# Shaping a nanobody against an Enterococcus DUF4649 protein

How does a binder grip a surface where charged and greasy side chains sit side by side? Polar groups that give up water need new partners, while hydrocarbon needs a close fit. That is the problem posed by our target, a DUF4649 domain-containing protein from Enterococcus.

Target sequence (possibly a single domain): MLEIHYLKNGSKEIATVESPERFLASQYLEVPPFEDHYPVEEVFLDGKRITLRDRTISGLFNYLNTK

The starting binder is a 126-residue nanobody with no reliably modelled position on the target.

Starting sequence: QVQLVESGGGLVQAGGSLRLSCAASGNTFNVLGMGWYRQTPGSQRELVATIENALSNWAGNTNYVDSVKGRFTISGDNAKNTVYLQMSSLKPEDTAVYYCNLLRLLPGYGITIMYWGQGTQVTVSS

Co-folded model of the target and the binder:
């Protein structure tokens, strides 16, 4: 269970994604649910906090895609 | 996108009543639920009330934190895309910023998104 706390146009939103693989797959869609530049405030994977070097959706994508 | 706008907060004497409104706009398909939370400075947001299948034609289950049972009622008006919190017998400990939220499913993605409003202040004086 991936939990993403991000900002969309200054507004806080929280997405719950079934798995990292589902998140990665969603970003390959013609219209992805998250834009690369959205700031990411926090991420949890199975309840554990993930620390990102690049605190954006693209930074999260790269973190998960290189594991 | 979903935008949530709360209204109806204010200052009220203990024992009084207020009704909060939360109007949802944008893409309101596949709403799994809506709810009210409240927060005082230095604390985490506390669940107050939820309504399942908010903004749909079928009434969903409601749930309340014990401290508001019998005093607060959550309800919906799907024609207006609005959820209400009727607050009665208000106490000073009910003083908080009240936030509306909405949980939406993105079908085909396996993703749920929780949207939050900006909050409305409720102050109950003794």
């Amino acid at each position: 269970m991936l939990e993403i706390h991000y900002l969309k146009n200054g507004s806080k939103e929280i997405a719950t994604v079934e798995s990292p693989e589902r998140f990665l797959a969603s970003q390959y869609l013609e219209v992805p649910p998250f834009e690369d530049h959205y700031p990411v405030e926090e991420v949890f994977l199975d309840g554990k906090r993930i620390t990102l070097r690049d605190r954006t959706i693209s930074g999260l994508f790269n973190y998960l895609n290189t594991k | 996108q979903v935008q949530l706008v709360e209204s109806g907060g204010g200052l009220v004497q203990a024992g009084g009543s207020l009704r909060l409104s939360c109007a949802a706009s944008g893409n309101t398909f596949n709403v799994l639920g809506m709810g009210w939370y409240r927060q005082t400075p230095g604390s985490q947001r506390e669940l107050v009330a939820t309504i399942e299948n908010a903004l749909s034609n079928w009434a969903g289950n409601t749930n309340y934190v014990d401290s508001v049972k019998g005093r607060f009622t959550i309800s919906g008006d799907n024609a207006k895309n609005t959820v209400y919190l009727q607050m009665s017998s208000l106490k000073p400990e009910d003083t908080a910023v009240y936030y509306c939220n909405l949980l939406r499913l993105l079908p085909g993605y396996g993703i749920t998104i929780m949207y939050w409003g900006q909050g409305t202040q409720v102050t109950v004086s003794s």

All structures and binding effects here are computed rather than measured. Numbering is sequential along each chain, not an antibody scheme. Replacements are always in the binder, in its CDR3 loop unless noted, and each candidate is built on and compared with the running best.

1. What does Y115V do? Result: predicted affinity rises, and this candidate becomes the running best. The model now settles on a binding position, with V115 against the target's E13. Valine is compact and favors extended backbone, so it may fit here more easily than a tyrosine ring.

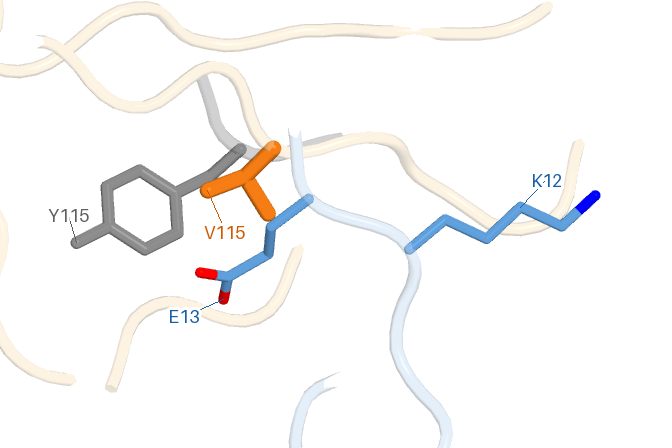
Y115V near target K12 and E13, with the old side chain gray, the new one orange and target residues blue. Each close-up shows one of several predicted models, with close polar atoms joined by dashes; only those that persist from model to model count as bonds in the text.

2. How does T112R fare? Result: predicted affinity falls sharply, so the replacement is dropped. T112 makes a backbone-to-backbone hydrogen bond with the target's T16, but with arginine no dependable complex emerges. Arginine has the same backbone groups, so its length or charge may be the trouble in this setting.

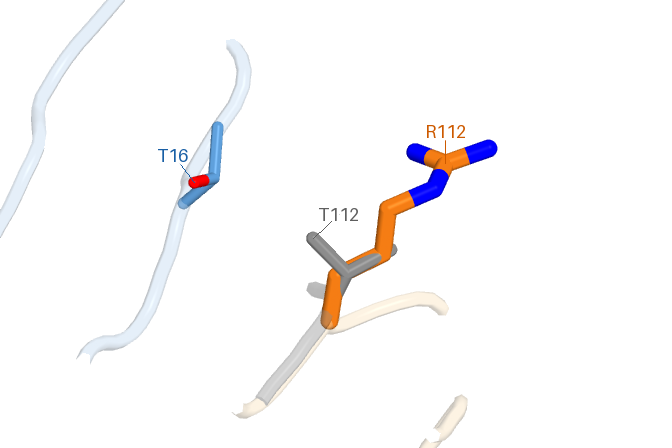
T112R, overlaid on the earlier design's pose, beside target T16.

3. What about I111L+I113V+V115L? Result: the trio is expected to reduce affinity greatly and is set aside. The original side chains rest on the target: I111 on V17, P33 and F34, I113 on E13 and A15, and V115 on E13. The replacements stay hydrophobic, yet the placement becomes uncertain, suggesting that shape matters too.

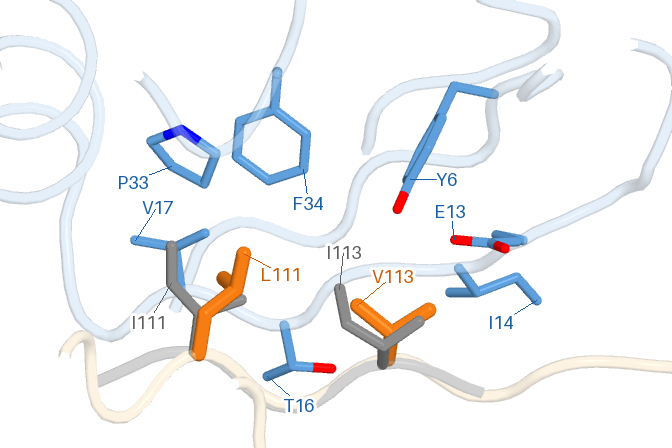
I111L and I113V on the earlier pose, with target E13, V17, P33 and F34.

4. Does G110D make a difference? Result: predicted affinity is about level, and glycine stays. G110 only grazes the target's T16, V17, E18 and R22. Aspartate could in principle pair with R22, but it finds no lasting partner.

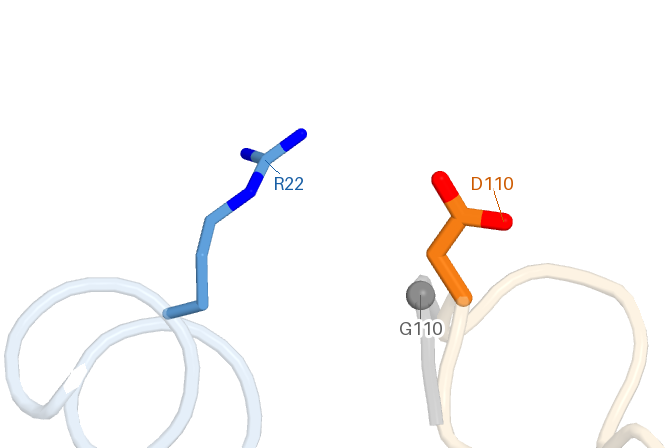
G110D near target R22.

5. What happens with I111F? Result: predicted affinity falls, and isoleucine is retained. I111 nestles against the target's V17, P33 and F34, whereas the phenylalanine version has no well-defined placement. A broad, rigid ring probably fits this hydrophobic patch less well.

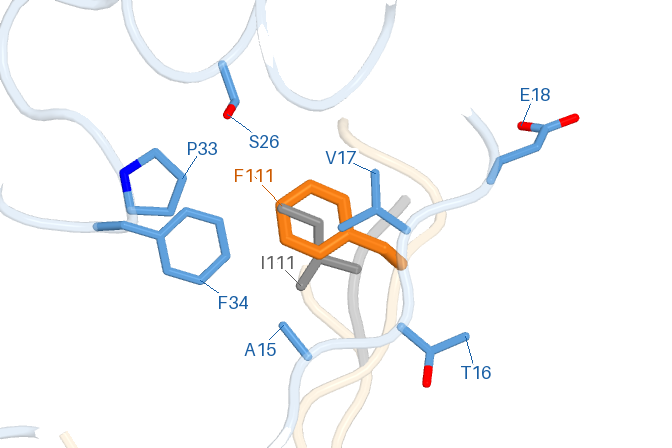
I111F among target V17, S26, P33 and F34.

6. Where does L106V+G110S+V115Y lead? Result: to a steep fall in predicted affinity, so none is kept. L106 only brushes the target's P33 and G110 is similarly peripheral, while V115 leans on the target's E13. Restoring the starting tyrosine is a plausible reason the model loses its footing, though the other replacements could contribute.

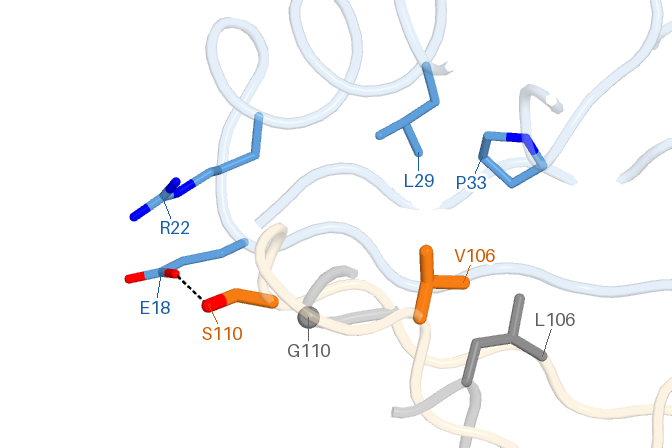
G110S and L106V near target E18, R22, L29 and P33.

7. What does I113V do alone? Result: predicted affinity holds roughly steady, and the running best is unchanged. Valine lies on the target's E13 and A15 just as isoleucine does, and the binder's Y109 picks up contact with the target's P32. This replacement by itself therefore cannot explain candidate 3.

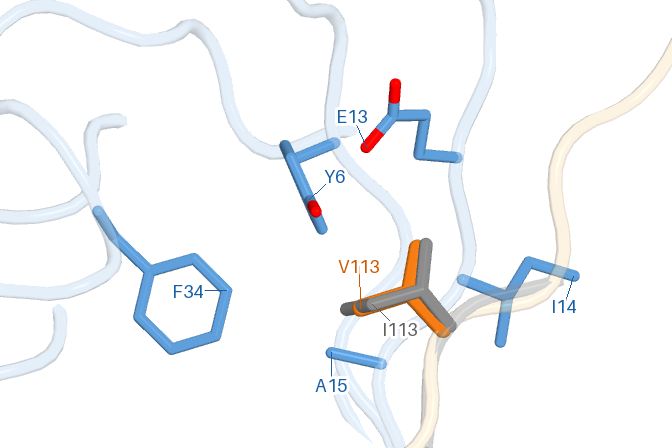
I113V with target E13, A15 and F34.

8. How does Y109L+T112R+M114D turn out? Result: it is expected to enhance affinity greatly and becomes the running best. L109 keeps tyrosine's packing on the target's L29 and P33 but loses its hydrogen bonds to R22 and V31. R112 and D114 preserve the backbone bonds to the target's T16 and I14. The binder's I111 slips off P33, while framework residue W116 gains a backbone bond to the target's K12 and packs on I14. This looks like a longer strand-to-strand pairing, though no single replacement can take the credit.

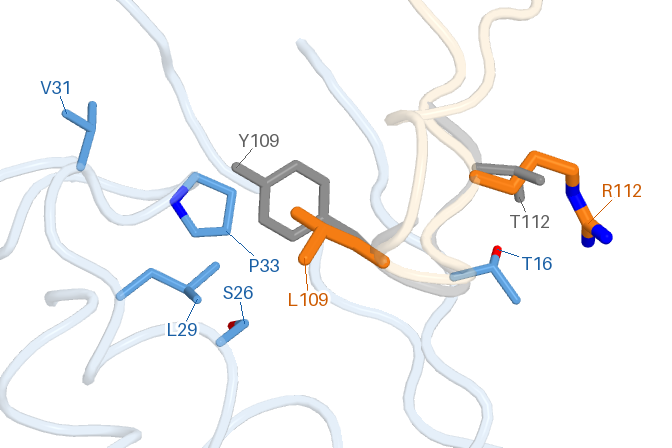
Y109L and T112R with target T16, L29, V31 and P33.

9. Does L103E matter? Result: predicted affinity barely moves, and the replacement is not adopted. Neither side chain makes sustained contact with the target. A hydrogen bond from the binder's Q1 to the target's N9 disappears, apparently at little cost.

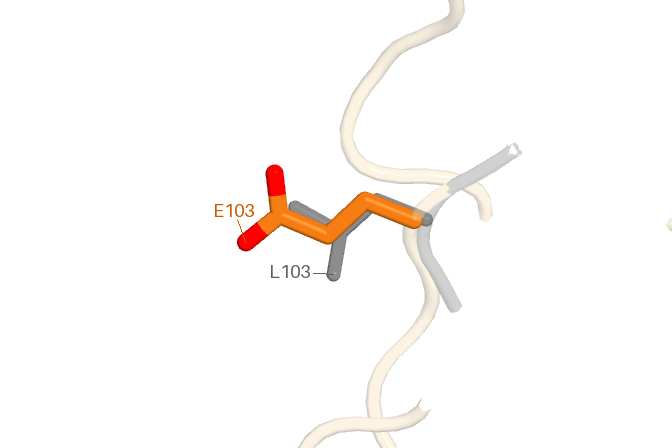
L103E, with no target residue close enough to draw.

10. What comes of L109A+R112L+I113Q? Result: predicted affinity falls a long way, and the candidate is discarded. L109 covers the target's L29 and P33, R112 pairs with its T16, and I113 sits on its E13, A15 and F34. Shrinking one hydrophobic side chain, making another polar and removing a charge could each explain why no convincing complex remains.

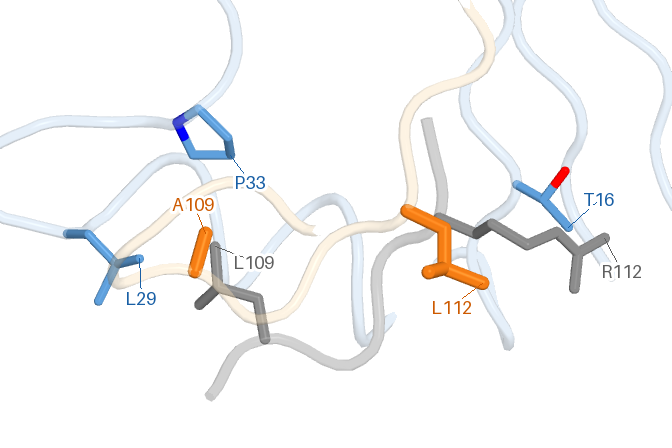
R112L and L109A on the earlier pose, near target T16, L29 and P33.

11. And L109A+R112K+D114F? Result: the set is expected to reduce affinity severely and goes no further. The packing on the target's L29 and P33 and the backbone bonds to its T16 and I14 give way to an unresolved placement. Lysine preserves the positive charge, but alanine has less reach and phenylalanine puts a ring where an acid was.

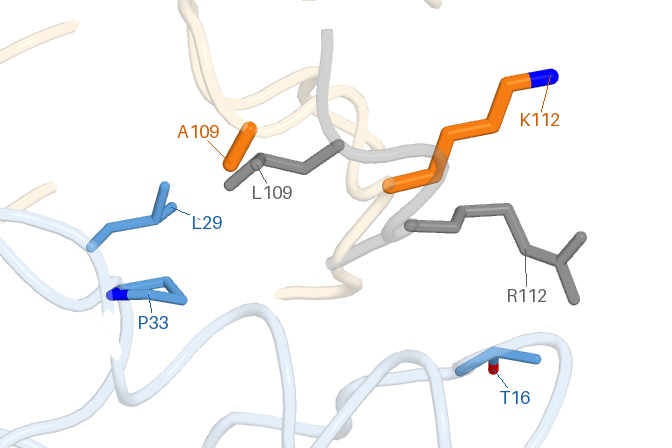
L109A and R112K on the earlier pose, beside target T16, L29 and P33.

12. What is the effect of I111A+R112Q+D114A? Result: predicted affinity falls heavily, leaving the running best in place. The model cannot dock this version with confidence. Alanine probably cannot fill I111's place against the target's V17 and F34, but both charges on the segment pairing with T16 and I14 also vanish, so the cause is ambiguous.

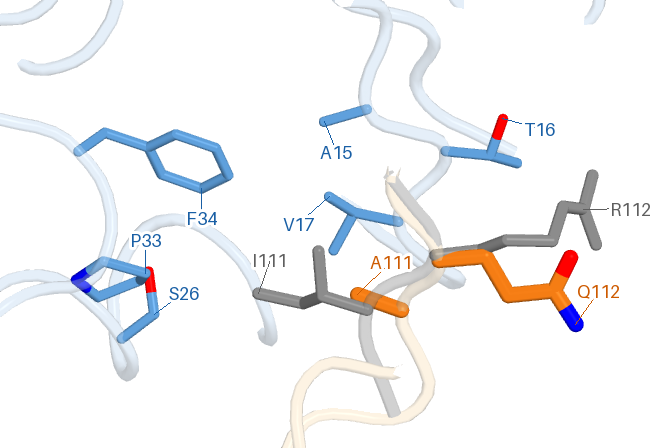
I111A and R112Q with target T16, V17 and F34.

13. How does L106R+L109A+R112K compare? Result: a large fall in predicted affinity rules it out. L106's light touch on the target's P33, L109's packing and R112's bond to the target's T16 yield to an uncertain arrangement. Every candidate with L109A so far has fared badly, but each also replaces R112.

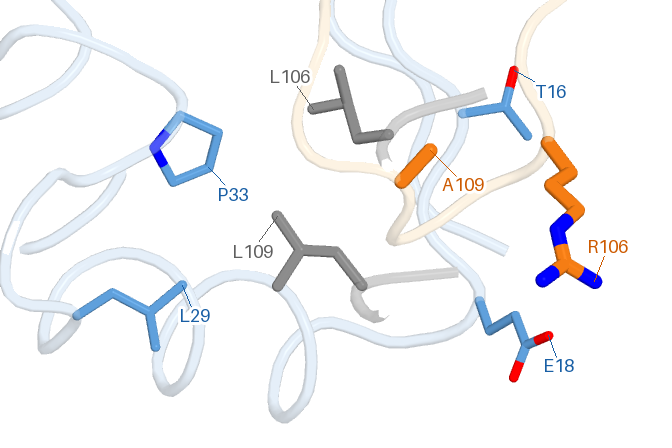
L106R and L109A on the earlier pose, near target E18, L29 and P33.

14. What about F29S, in CDR1? Result: predicted affinity is essentially unchanged, and phenylalanine stays. Binder position 29 has no persistent target contact with either residue, which probably explains the indifference.

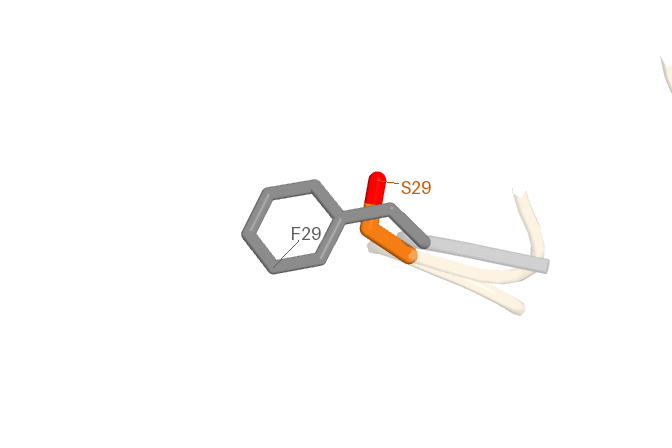
F29S, with no target residue within drawing range.

15. What does D114M do? Result: it is expected to reduce affinity drastically, so aspartate remains. D114 bonds through its backbone to the target's I14, and with methionine the placement is no longer trustworthy. The contacts do not explain this, since methionine made the same bond alongside T112. Candidate 2 also combined R112 with M114, so one inference is that D114 balances the nearby arginine, which would share its face of a strand.

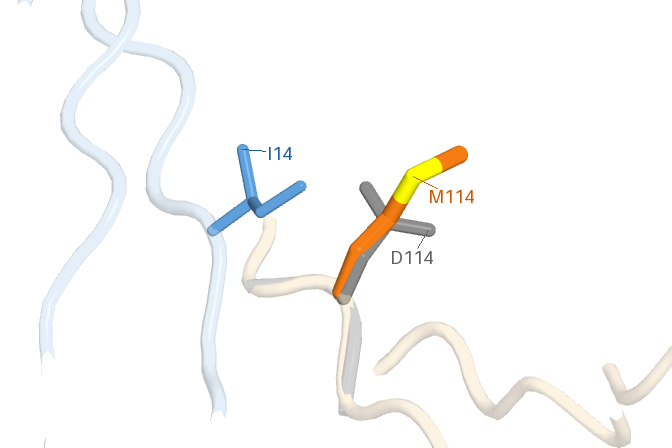
D114M on the earlier pose, beside target I14.

16. How does L106P+I111L+R112I perform? Result: predicted affinity falls far, and all three are left behind. L106 only skims the target's P33, but I111 packs on V17 and F34, and R112 pairs with T16. Proline restricts the loop, leucine reshapes the packing and isoleucine removes a charge; any of these might account for the unsettled complex.

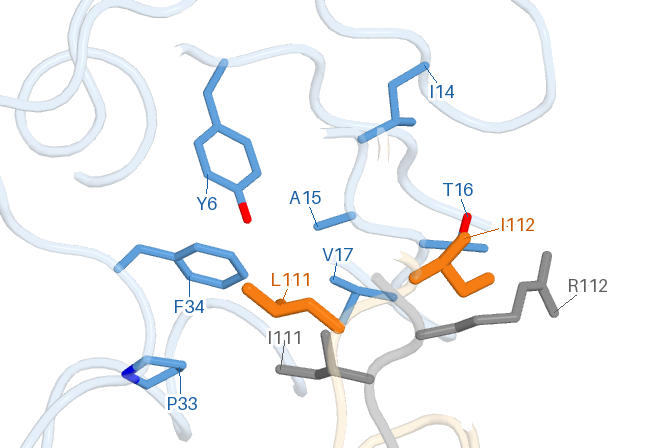
I111L and R112I on the earlier pose, with target T16, V17 and F34.

17. What follows from W58S+L103E+G110N? Result: predicted affinity rises, and all three are carried forward. Binder positions 58, in CDR2, and 103 have no stable target contact before or after. Where G110 grazes the target's T16 and E18, N110 hydrogen-bonds to E18. An amide can donate to an acid, as the aspartate of candidate 4 ordinarily cannot. That is a plausible source of the gain, but G110N is never tested alone.

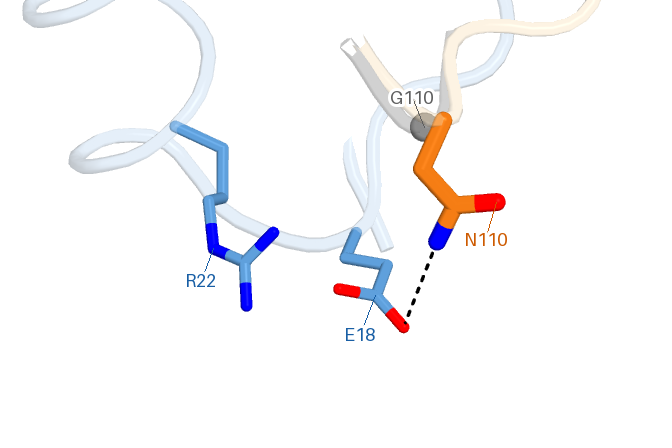
G110N near target E18 and R22.

Candidate 17 is the overall best, combining W58S+L103E+Y109L+G110N+T112R+M114D+Y115V. Its predicted affinity is far above that of the start, and its modelled interface is moderately confident.

Final sequence: QVQLVESGGGLVQAGGSLRLSCAASGNTFNVLGMGWYRQTPGSQRELVATIENALSNSAGNTNYVDSVKGRFTISGDNAKNTVYLQMSSLKPEDTAVYYCNLERLLPGLNIRIDVWGQGTQVTVSS

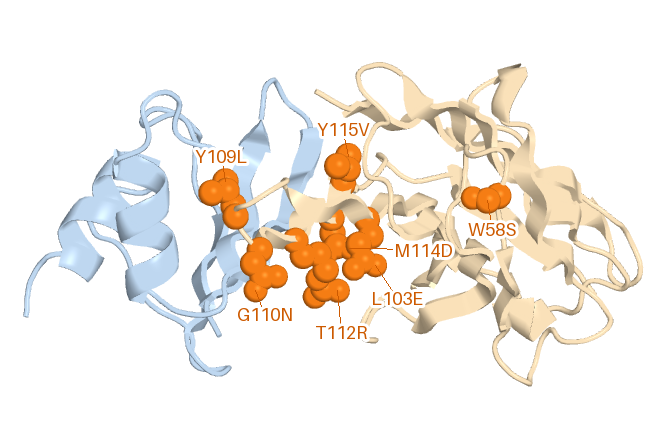
The final complex, with the target pale blue, the binder pale orange and side chains that differ from the start as orange spheres.

What does this target want? The predictions favor a binder that runs an extended segment along the target's strand, with R112, D114 and W116 bonding backbone to backbone with target T16, I14 and K12. R112 also packs on and makes a further hydrogen bond to T16, and W116 rests on I14.

Between them, the predictions favor branched hydrophobic side chains: isoleucine at 111 for the target's V17 and F34, isoleucine at 113 for E13, A15 and F34 (valine was tolerated in an earlier design), and valine at 115 for E13. At the edges, L109 covers the target's L29 and P33, N110 offers an amide to E18, and Q1 meets K8 and N9.

The models argue against aromatic rings at 111 or 115, and against R112 without D114. Trimming L109 to alanine is suspect, though never isolated. Binder positions 29 and 103, which make no steady contact, appear to matter little.